The starting design is a 63-residue minibinder set against shikimate kinase from the Terrabacteria group.

Target: MRSALAAGNHIMLPEIRSDRRPNLVLIGFMGTGKSTIGRLCARRLDMEFRDSDALIEQRTNLSIPQIFAEKGEPWFRRIERIIIEELASHQGLVIATGGGVPLDPTNVERLRASGLLVLLRAQPDVILERVGPVHKRPLLAQGTDPKERIRTLLAEREAAYRKAAHCVVDTSHCSPEESAEKVVLLYKVTQGG

Starting binder: RKVIELSDKQFELLIEFFDNYGASRSDFKEFLKEYAKTNPSFSEQDAEEAFEVFDDLKDIFGS

Co-folded model of the target and the binder:
């Protein structure tokens, strides 16, 4: 549906405000707090929040594990790219991205053109504690040592994450509220004050 | 590509700065000078590093 088009021709809808601020994009491995911290950032900044994995599930009517099992990872990455392109075409969003998003240079280019990329990091043992049931995480469901699997995946992804990001925030020893305050501060500095 | 990572102290300084000053480079430089006068363990090198991080943040979008 084209909700904005019909409302007064070229006049912004009363319930939709033009938000010309750059996007705030959280990238990083699963379990670093992207969605929780992203919601807190959106609240503090009075910006709309979007989660790319949630949108993928909404659009496909399948859970992420079901998509991997039934469609495979290449299919998931194609849908993910479409969702990222759509999100990056907007302004004034706080976007939590799936952990594989920054591995695709096209996703990175689009997101960086749209706003500030902040990498959320955490130590592997902290990630393991935060992700909960590893059987619900297709990339962690292999083998019998989820902590070592996390360490391996992080090592494989580190270069791509750092290449994508403008800034890094370590969340290992911060509450979600403290992490969000740091992310919001970084965002505000880039906005000129 | 440069990735910017702040220390805990640098975050504390920026929080205090935003609460009490405007956001300009010159204002932050003056804030750091005043902070160093009242905090003997905070060296000139600490101030220079904090300013460089702030400057890098301001430059992300080509200001």
């Amino acid at each position: 549906m084209r909700s904005a088009l019909a409302a007064g021709n070229h006049i912004m809808l009363p319930e939709i405000r033009s938000d010309r601020r750059p996007n705030l994009v959280l990238i990083g491995f699963m379990g670093t707090g992207k969605s929780t911290i992203g919601r807190l950032c959106a609240r503090r900044l009075d910006m709309e929040f979007r989660d790319s994995d949630a949108l993928i599930e909404q659009r496909t009517n399948l859970s992420i594990p079901q998509i991997f099992a039934e469609k495979g990872e290449p299919w998931f990455r194609r849908i993910e790219r479409i969702i990222i392109e759509e999100l990056a075409s907007h302004q004034g969003l706080v976007i939590a991205t799936g952990g594989g998003v920054p591995l695709d240079p096209t996703n990175v280019e689009r997101l960086r053109a749209s706003g500030l990329l902040v990498l959320l990091r955490a130590q592997p043992d902290v990630i393991l504690e935060r992700v909960g049931p590893v059987h619900k995480r297709p990339l962690l469901a292999q083998g019998t040592d989820p902590k070592e699997r996390i360490r391996t995946l992080l090592a494989e992804r580190e270069a791509a994450y750092r290449k994508a990001a403008h800034c890094v925030v370590d969340t290992s020893h911060c509450s979600p509220e403290e992490s969000a305050e740091k992310v919001v501060l970084l965002y505000k500095v880039t906005q000129g004050g | 590509r440069k990735v910017i990572e702040l220390s805990d102290k640098q975050f504390e300084l920026l929080i205090e700065f935003f609460d009490n000053y405007g956001a300009s480079r010159s204002d932050f430089k003056e804030f750091l000078k005043e902070y160093a006068k009242t905090n003997p363990s905070f060296s000139e090198q600490d101030a220079e590093e904090a300013f460089e991080v702030f400057d890098d943040l301001k430059d992300i979008f080509g200001s």

The binder's opening loop runs along a target strand, with I4 making backbone hydrogen bonds to target H166 and V168. Binder E5 and D8 form salt bridges with target R121 and K182. The binder's first and third helices rest on the target helix bearing L185, L186 and V189, while binder I60 and F61 reach target L116.

All structures and binding outcomes here are computed, not measured. Each variant is compared with the template, the best design up to that point. Swaps are always in the binder; P22 and residues numbered above 100 belong to the target.

## Variant 1

What consequence does V to I at position 3 have for binding?

Prediction: Essentially none. In the opening loop, V3 lies against target R162, C167 and V168. The larger isoleucine also reaches A165, without evident benefit. The template stays.

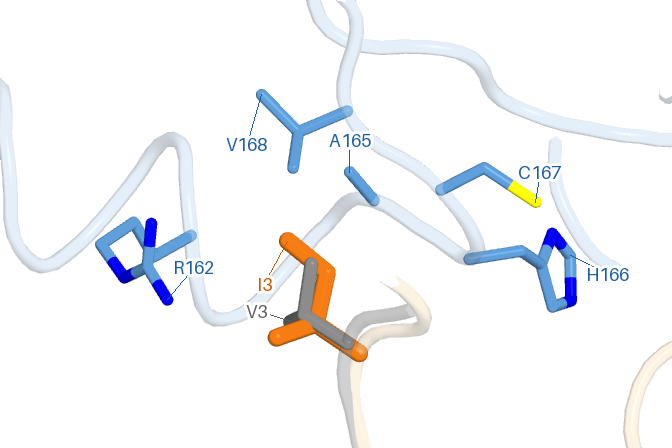
V to I at position 3 near target R162, A165 and V168, with the old side chain gray, the new one orange and the target blue. Dashes in these pictures mark polar contacts in a single prediction; the text goes by what most predictions agree on, which may be fewer bonds.

## Variant 2

Is a variant with F to L at position 18 and L to Y at position 57 expected to keep, gain or lose binding?

Prediction: It is likely to lose a great deal. In the template, F18 covers target L185, K188 and V189, and L57 meets L186 and V189. The variant has no reliable modelled placement. Shrinking one side chain and enlarging the other may spoil the fit around V189, but neither can be blamed alone. Both swaps are dropped.

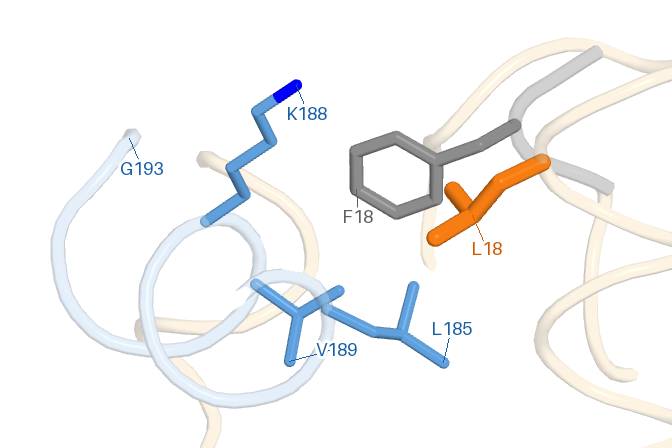
F to L at position 18, with target L185, K188 and V189.

## Variant 3

Does F to Q at position 11, with F to M at position 54, improve binding?

Prediction: No, it makes binding worse. F11, in the first helix, rests on target K182 and L186. Glutamine hydrogen-bonds to K182 but leaves L186, and binder D8 loses its salt bridge. In the third helix, methionine only grazes V189, where F54 sat firmly. The lost aromatic packing probably outweighs the new bond. The template stays.

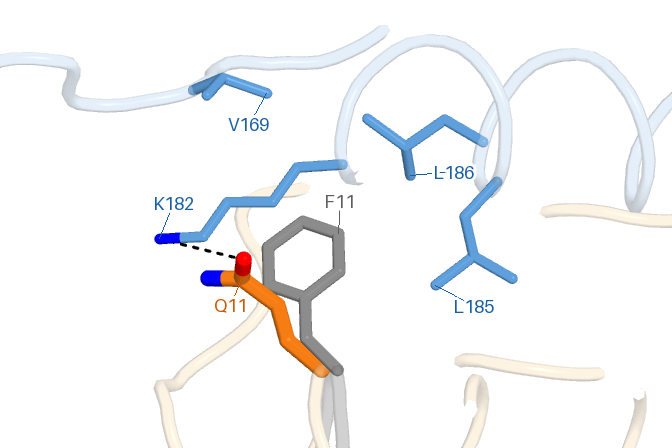
F to Q at position 11, with target K182, L185 and L186.

## Variant 4

What's the verdict on I to V at position 4 plus I to H at position 60?

Prediction: Unfavourable, with weaker binding. Valine preserves the backbone bonds to target H166 and V168. The more polar histidine keeps I60's contact with H166 but gives up L116. That lost hydrophobic contact is a plausible cause, though the swaps are not separated. Neither is kept.

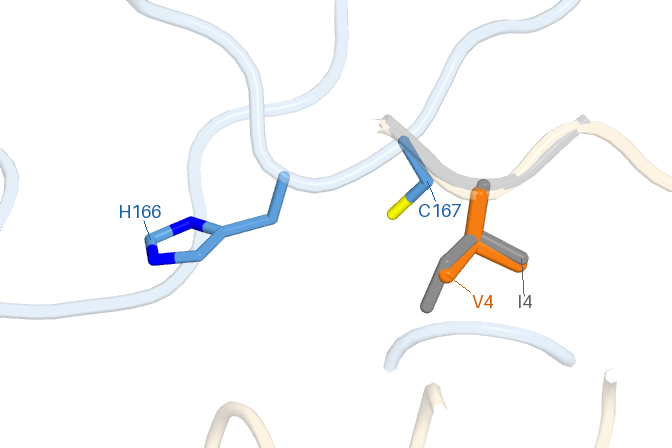
I to V at position 4, beside target H166 and C167.

## Variant 5

Is R to Y at position 1 at least as good as the template?

Prediction: Yes, it roughly matches it. Binder R1 sits near target R112, positive charge against positive charge. Tyrosine removes that pairing and leans on K163, while binder F18 slips off K188. Any repulsion at this chain end seems to cost little. R1 stays.

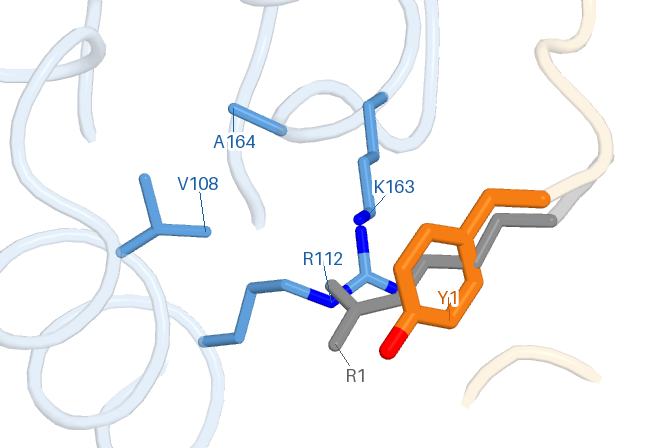
R to Y at position 1, with target R112 and K163.

## Variant 6

Is binding preserved, improved or reduced following R to F at position 1?

Prediction: Preserved. Phenylalanine also trades target R112 for K163, and binder V3 loses touch with R162. With or without a hydroxyl, a ring here brings no net gain, so the template stands.

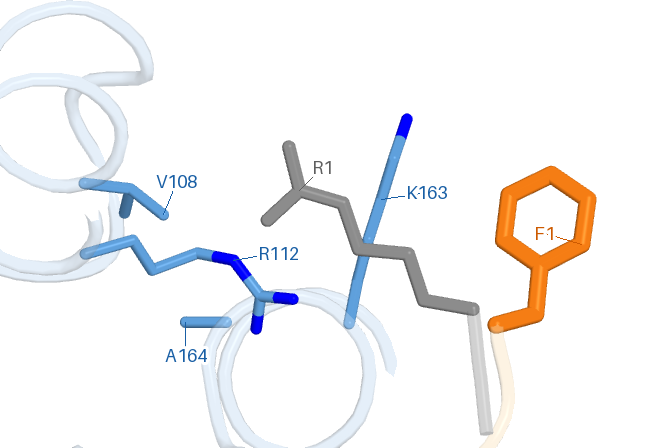
R to F at position 1, with target R112 and K163.

## Variant 7

What does F to Y at position 11 do to binding?

Prediction: Binding becomes stronger. Tyrosine retains the ring's packing on target K182 and L186. Nearby, binder L14 gains contact with V189 and I15 with L185. The hydroxyl shows no hydrogen bond of its own, so the benefit may come from a better-seated first helix. This variant becomes the template.

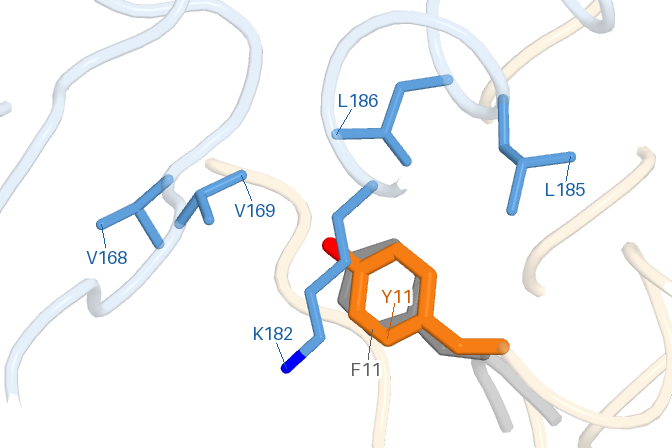
F to Y at position 11, with target K182, L185 and L186.

## Variant 8

Should Y to W at position 11, with L to N at position 57, keep, gain or lose binding?

Prediction: It is likely to lose heavily. Y11 and L57 both lie against target L186 in the template, and the variant yields no trustworthy arrangement. Tryptophan may be too bulky, or asparagine too polar for the patch at L186 and V189. Both are discarded.

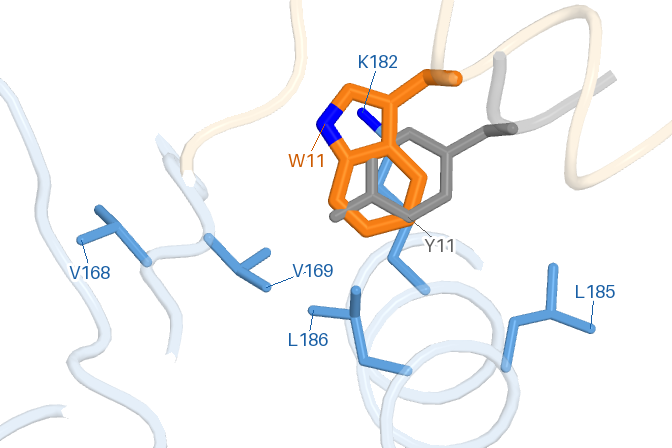
Y to W at position 11, with target K182, L185 and L186.

## Variant 9

Does L to P at position 6, together with I to A at position 15, improve binding?

Prediction: Yes. Proline keeps leucine's contact with target L186 and may stiffen the loop before the first helix. Alanine gives up I15's packing on E181 and only brushes L185. Elsewhere, binder I4 gains C167 and F61 gains P22, while L14 leaves V189. The contacts do not reveal which swap helps. Both enter the template.

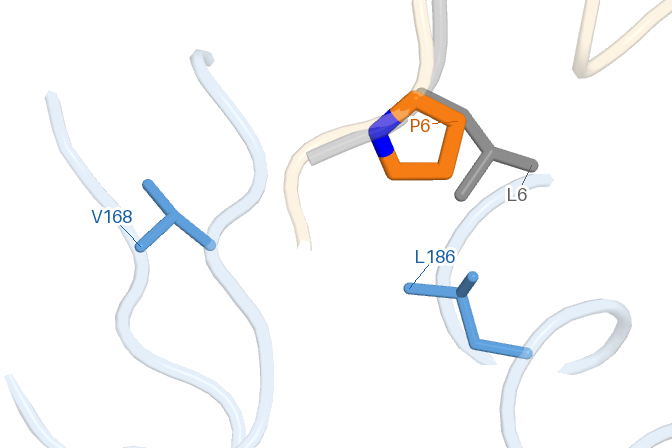
L to P at position 6, with target V168 and L186.

## Variant 10

What's the verdict on F to Y at position 18 with A to S at position 23?

Prediction: Favourable; binding improves. In the current template F18 rests only on target V189, whereas tyrosine spans L185 as well. Loop residue 23 skims G193 as either alanine or serine. Broader cover of the target helix is a reasonable explanation, although serine could contribute. Both swaps are carried forward.

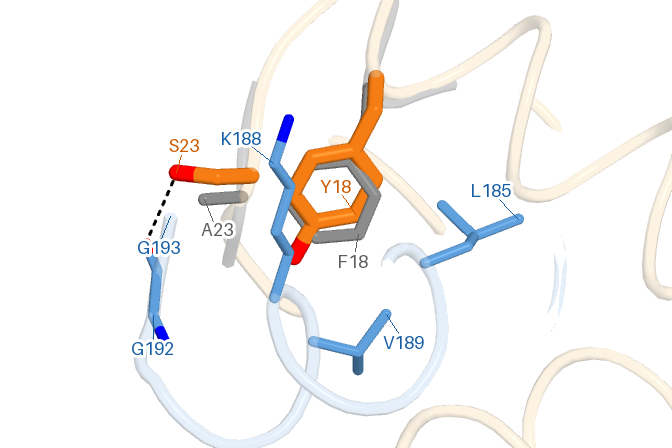
F to Y at position 18 and A to S at position 23, with target L185, V189 and G193.

## Variant 11

Does V to I at position 3 meet the bar set by the updated template?

Prediction: Yes, it about equals it. V3 now touches target C167 and V168, and isoleucine adds R162 and A165. Again the extra reach brings no clear advantage, and valine stays.

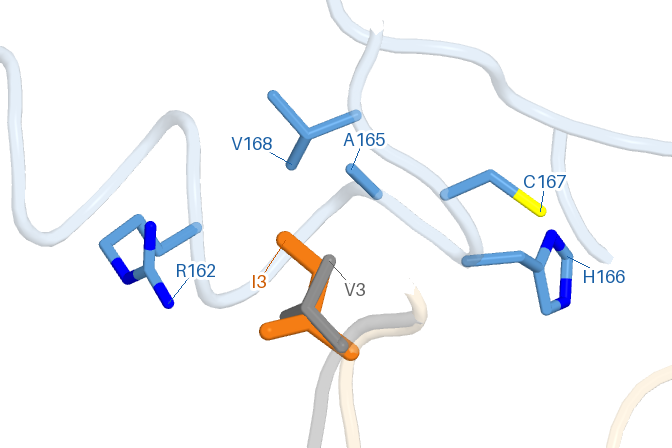
V to I at position 3, with target R162, A165, C167 and V168.

## Variant 12

Does N to D at position 39 preserve, improve or reduce binding?

Prediction: Binding is preserved. Neither residue makes lasting contact with the target from this loop, so the new negative charge presumably finds no partner there. The swap is not adopted.

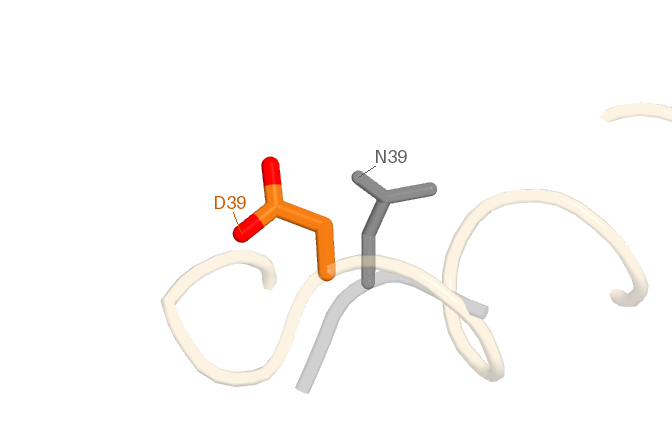
N to D at position 39, with no target residue near enough to show.

## Variant 13

How does F to S at position 61 affect binding?

Prediction: Binding is about unchanged. Near the binder's end, F61 lies across target P22, G115, L116 and T190. Serine replaces that packing with a hydrogen bond to the T190 backbone, and binder I60 also comes to touch T190. These gains may offset the missing ring. The template keeps F61.

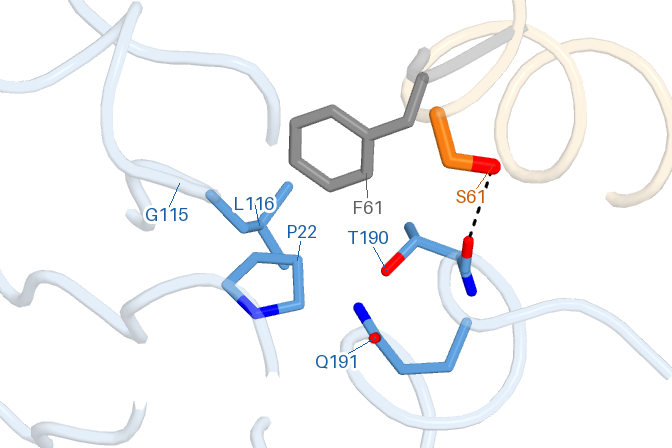
F to S at position 61, with target P22, L116 and T190.

## Variant 14

Is V to I at position 3, combined with L to F at position 14, expected to keep, gain or lose binding?

Prediction: It is likely to keep it. Isoleucine again adds target R162 and A165. In the first helix, phenylalanine meets V189 where leucine met L185; binder A15 picks up L185 and Y18 releases it. Hydrophobic contact seems merely redistributed, and the template stands.

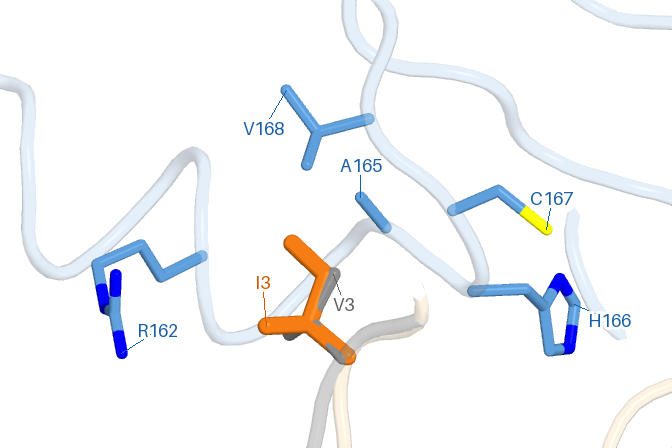
V to I at position 3, beside target R162, A165 and V168.

## Variant 15

Does V to L at position 3 improve binding?

Prediction: No, it's roughly neutral. Leucine keeps valine's contacts with target C167 and V168 and extends to R162, A165 and H166. Valine apparently supplies what this site needs, and it remains.

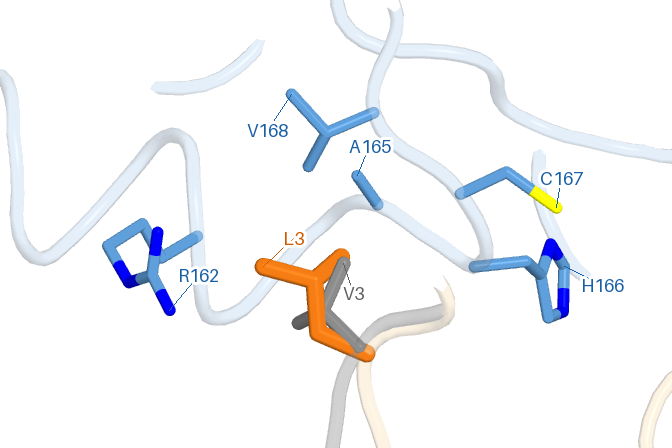
V to L at position 3, with target R162 and A165 through V168.

## Variant 16

What's the verdict on E to P at position 5 alongside I to M at position 60?

Prediction: Strongly unfavourable, with much weaker binding. Proline loses E5's salt bridge to target R121 and hardly reaches V168. Binder I4's backbone bonds to H166 and V168 vanish, as does K58's bond to the V189 backbone. Methionine keeps H166 but exchanges L116 for C167 and T190. Proline's constrained backbone plausibly disrupts the strand pairing, though methionine may share the blame. Neither is kept.

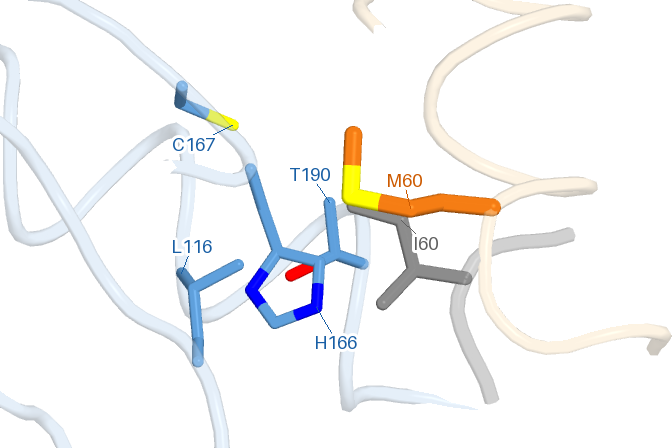
I to M at position 60, with target L116, H166, C167 and T190.

## Variant 17

Is R to A at position 1, with E to L at position 5, at least as good as the template?

Prediction: No, it falls short. Alanine removes the like-charge pairing with target R112 and makes no stable contact. Leucine still lies on V168 but cannot form E5's salt bridge with R121. Since position 1 tolerates other swaps, the missing bridge is the likelier cause, though it is not tested alone. The template stays.

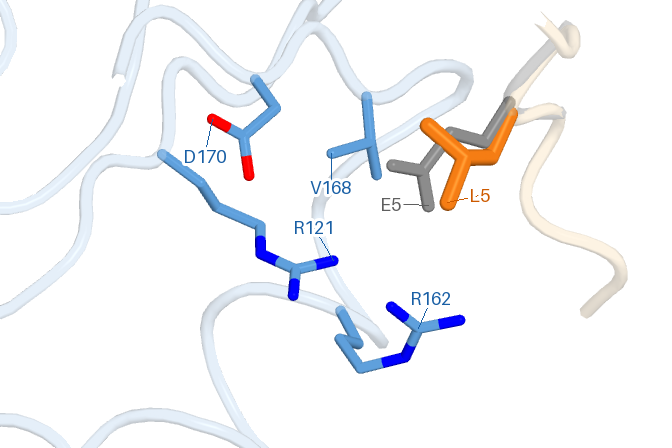
E to L at position 5, with target R121 and V168.

## Variant 18

Is binding preserved, improved or reduced following S to T at position 23?

Prediction: Preserved. Threonine's extra methyl group turns a glancing touch on target G193 into firmer contact, and binder R1 no longer sits near R112. Neither shift makes an evident difference, so serine stays.

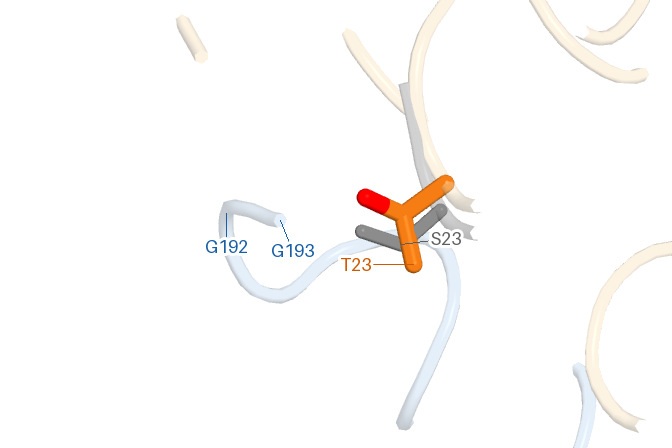
S to T at position 23, with target G192 and G193.

## What this target wants

The best design overall is variant 10, predicted to bind far better than the start. It carries L to P at position 6, F to Y at positions 11 and 18, I to A at position 15 and A to S at position 23.

Final binder: RKVIEPSDKQYELLAEFYDNYGSSRSDFKEFLKEYAKTNPSFSEQDAEEAFEVFDDLKDIFGS

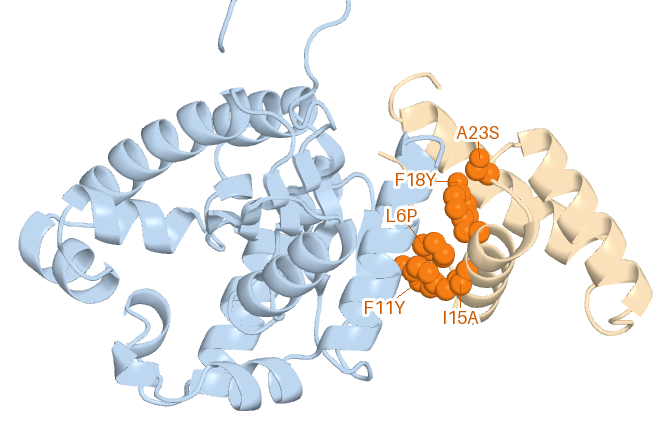
The final complex, with the target pale blue, the binder pale orange and side chains that differ from the start as orange spheres.

The predictions favour hydrophobic cover of target L185, L186 and V189: tyrosines at binder positions 11 and 18, supported by P6, L14, F54 and L57. They also favour an opening loop paired through I4's backbone with target H166 and V168, acidic residues at binder positions 5 and 8 facing target R121 and K182, and isoleucine at position 60 against target L116.

Binder positions 1, 3, 23, 39 and 61 tolerate the alternatives tried, and extra contact alone earns little. The changes to avoid, all judged from paired swaps, are removing the acid at position 5, especially for proline; putting glutamine or tryptophan at 11; giving up the rings at 18 or 54; making 57 bulky or polar; and pulling 60 away from target L116.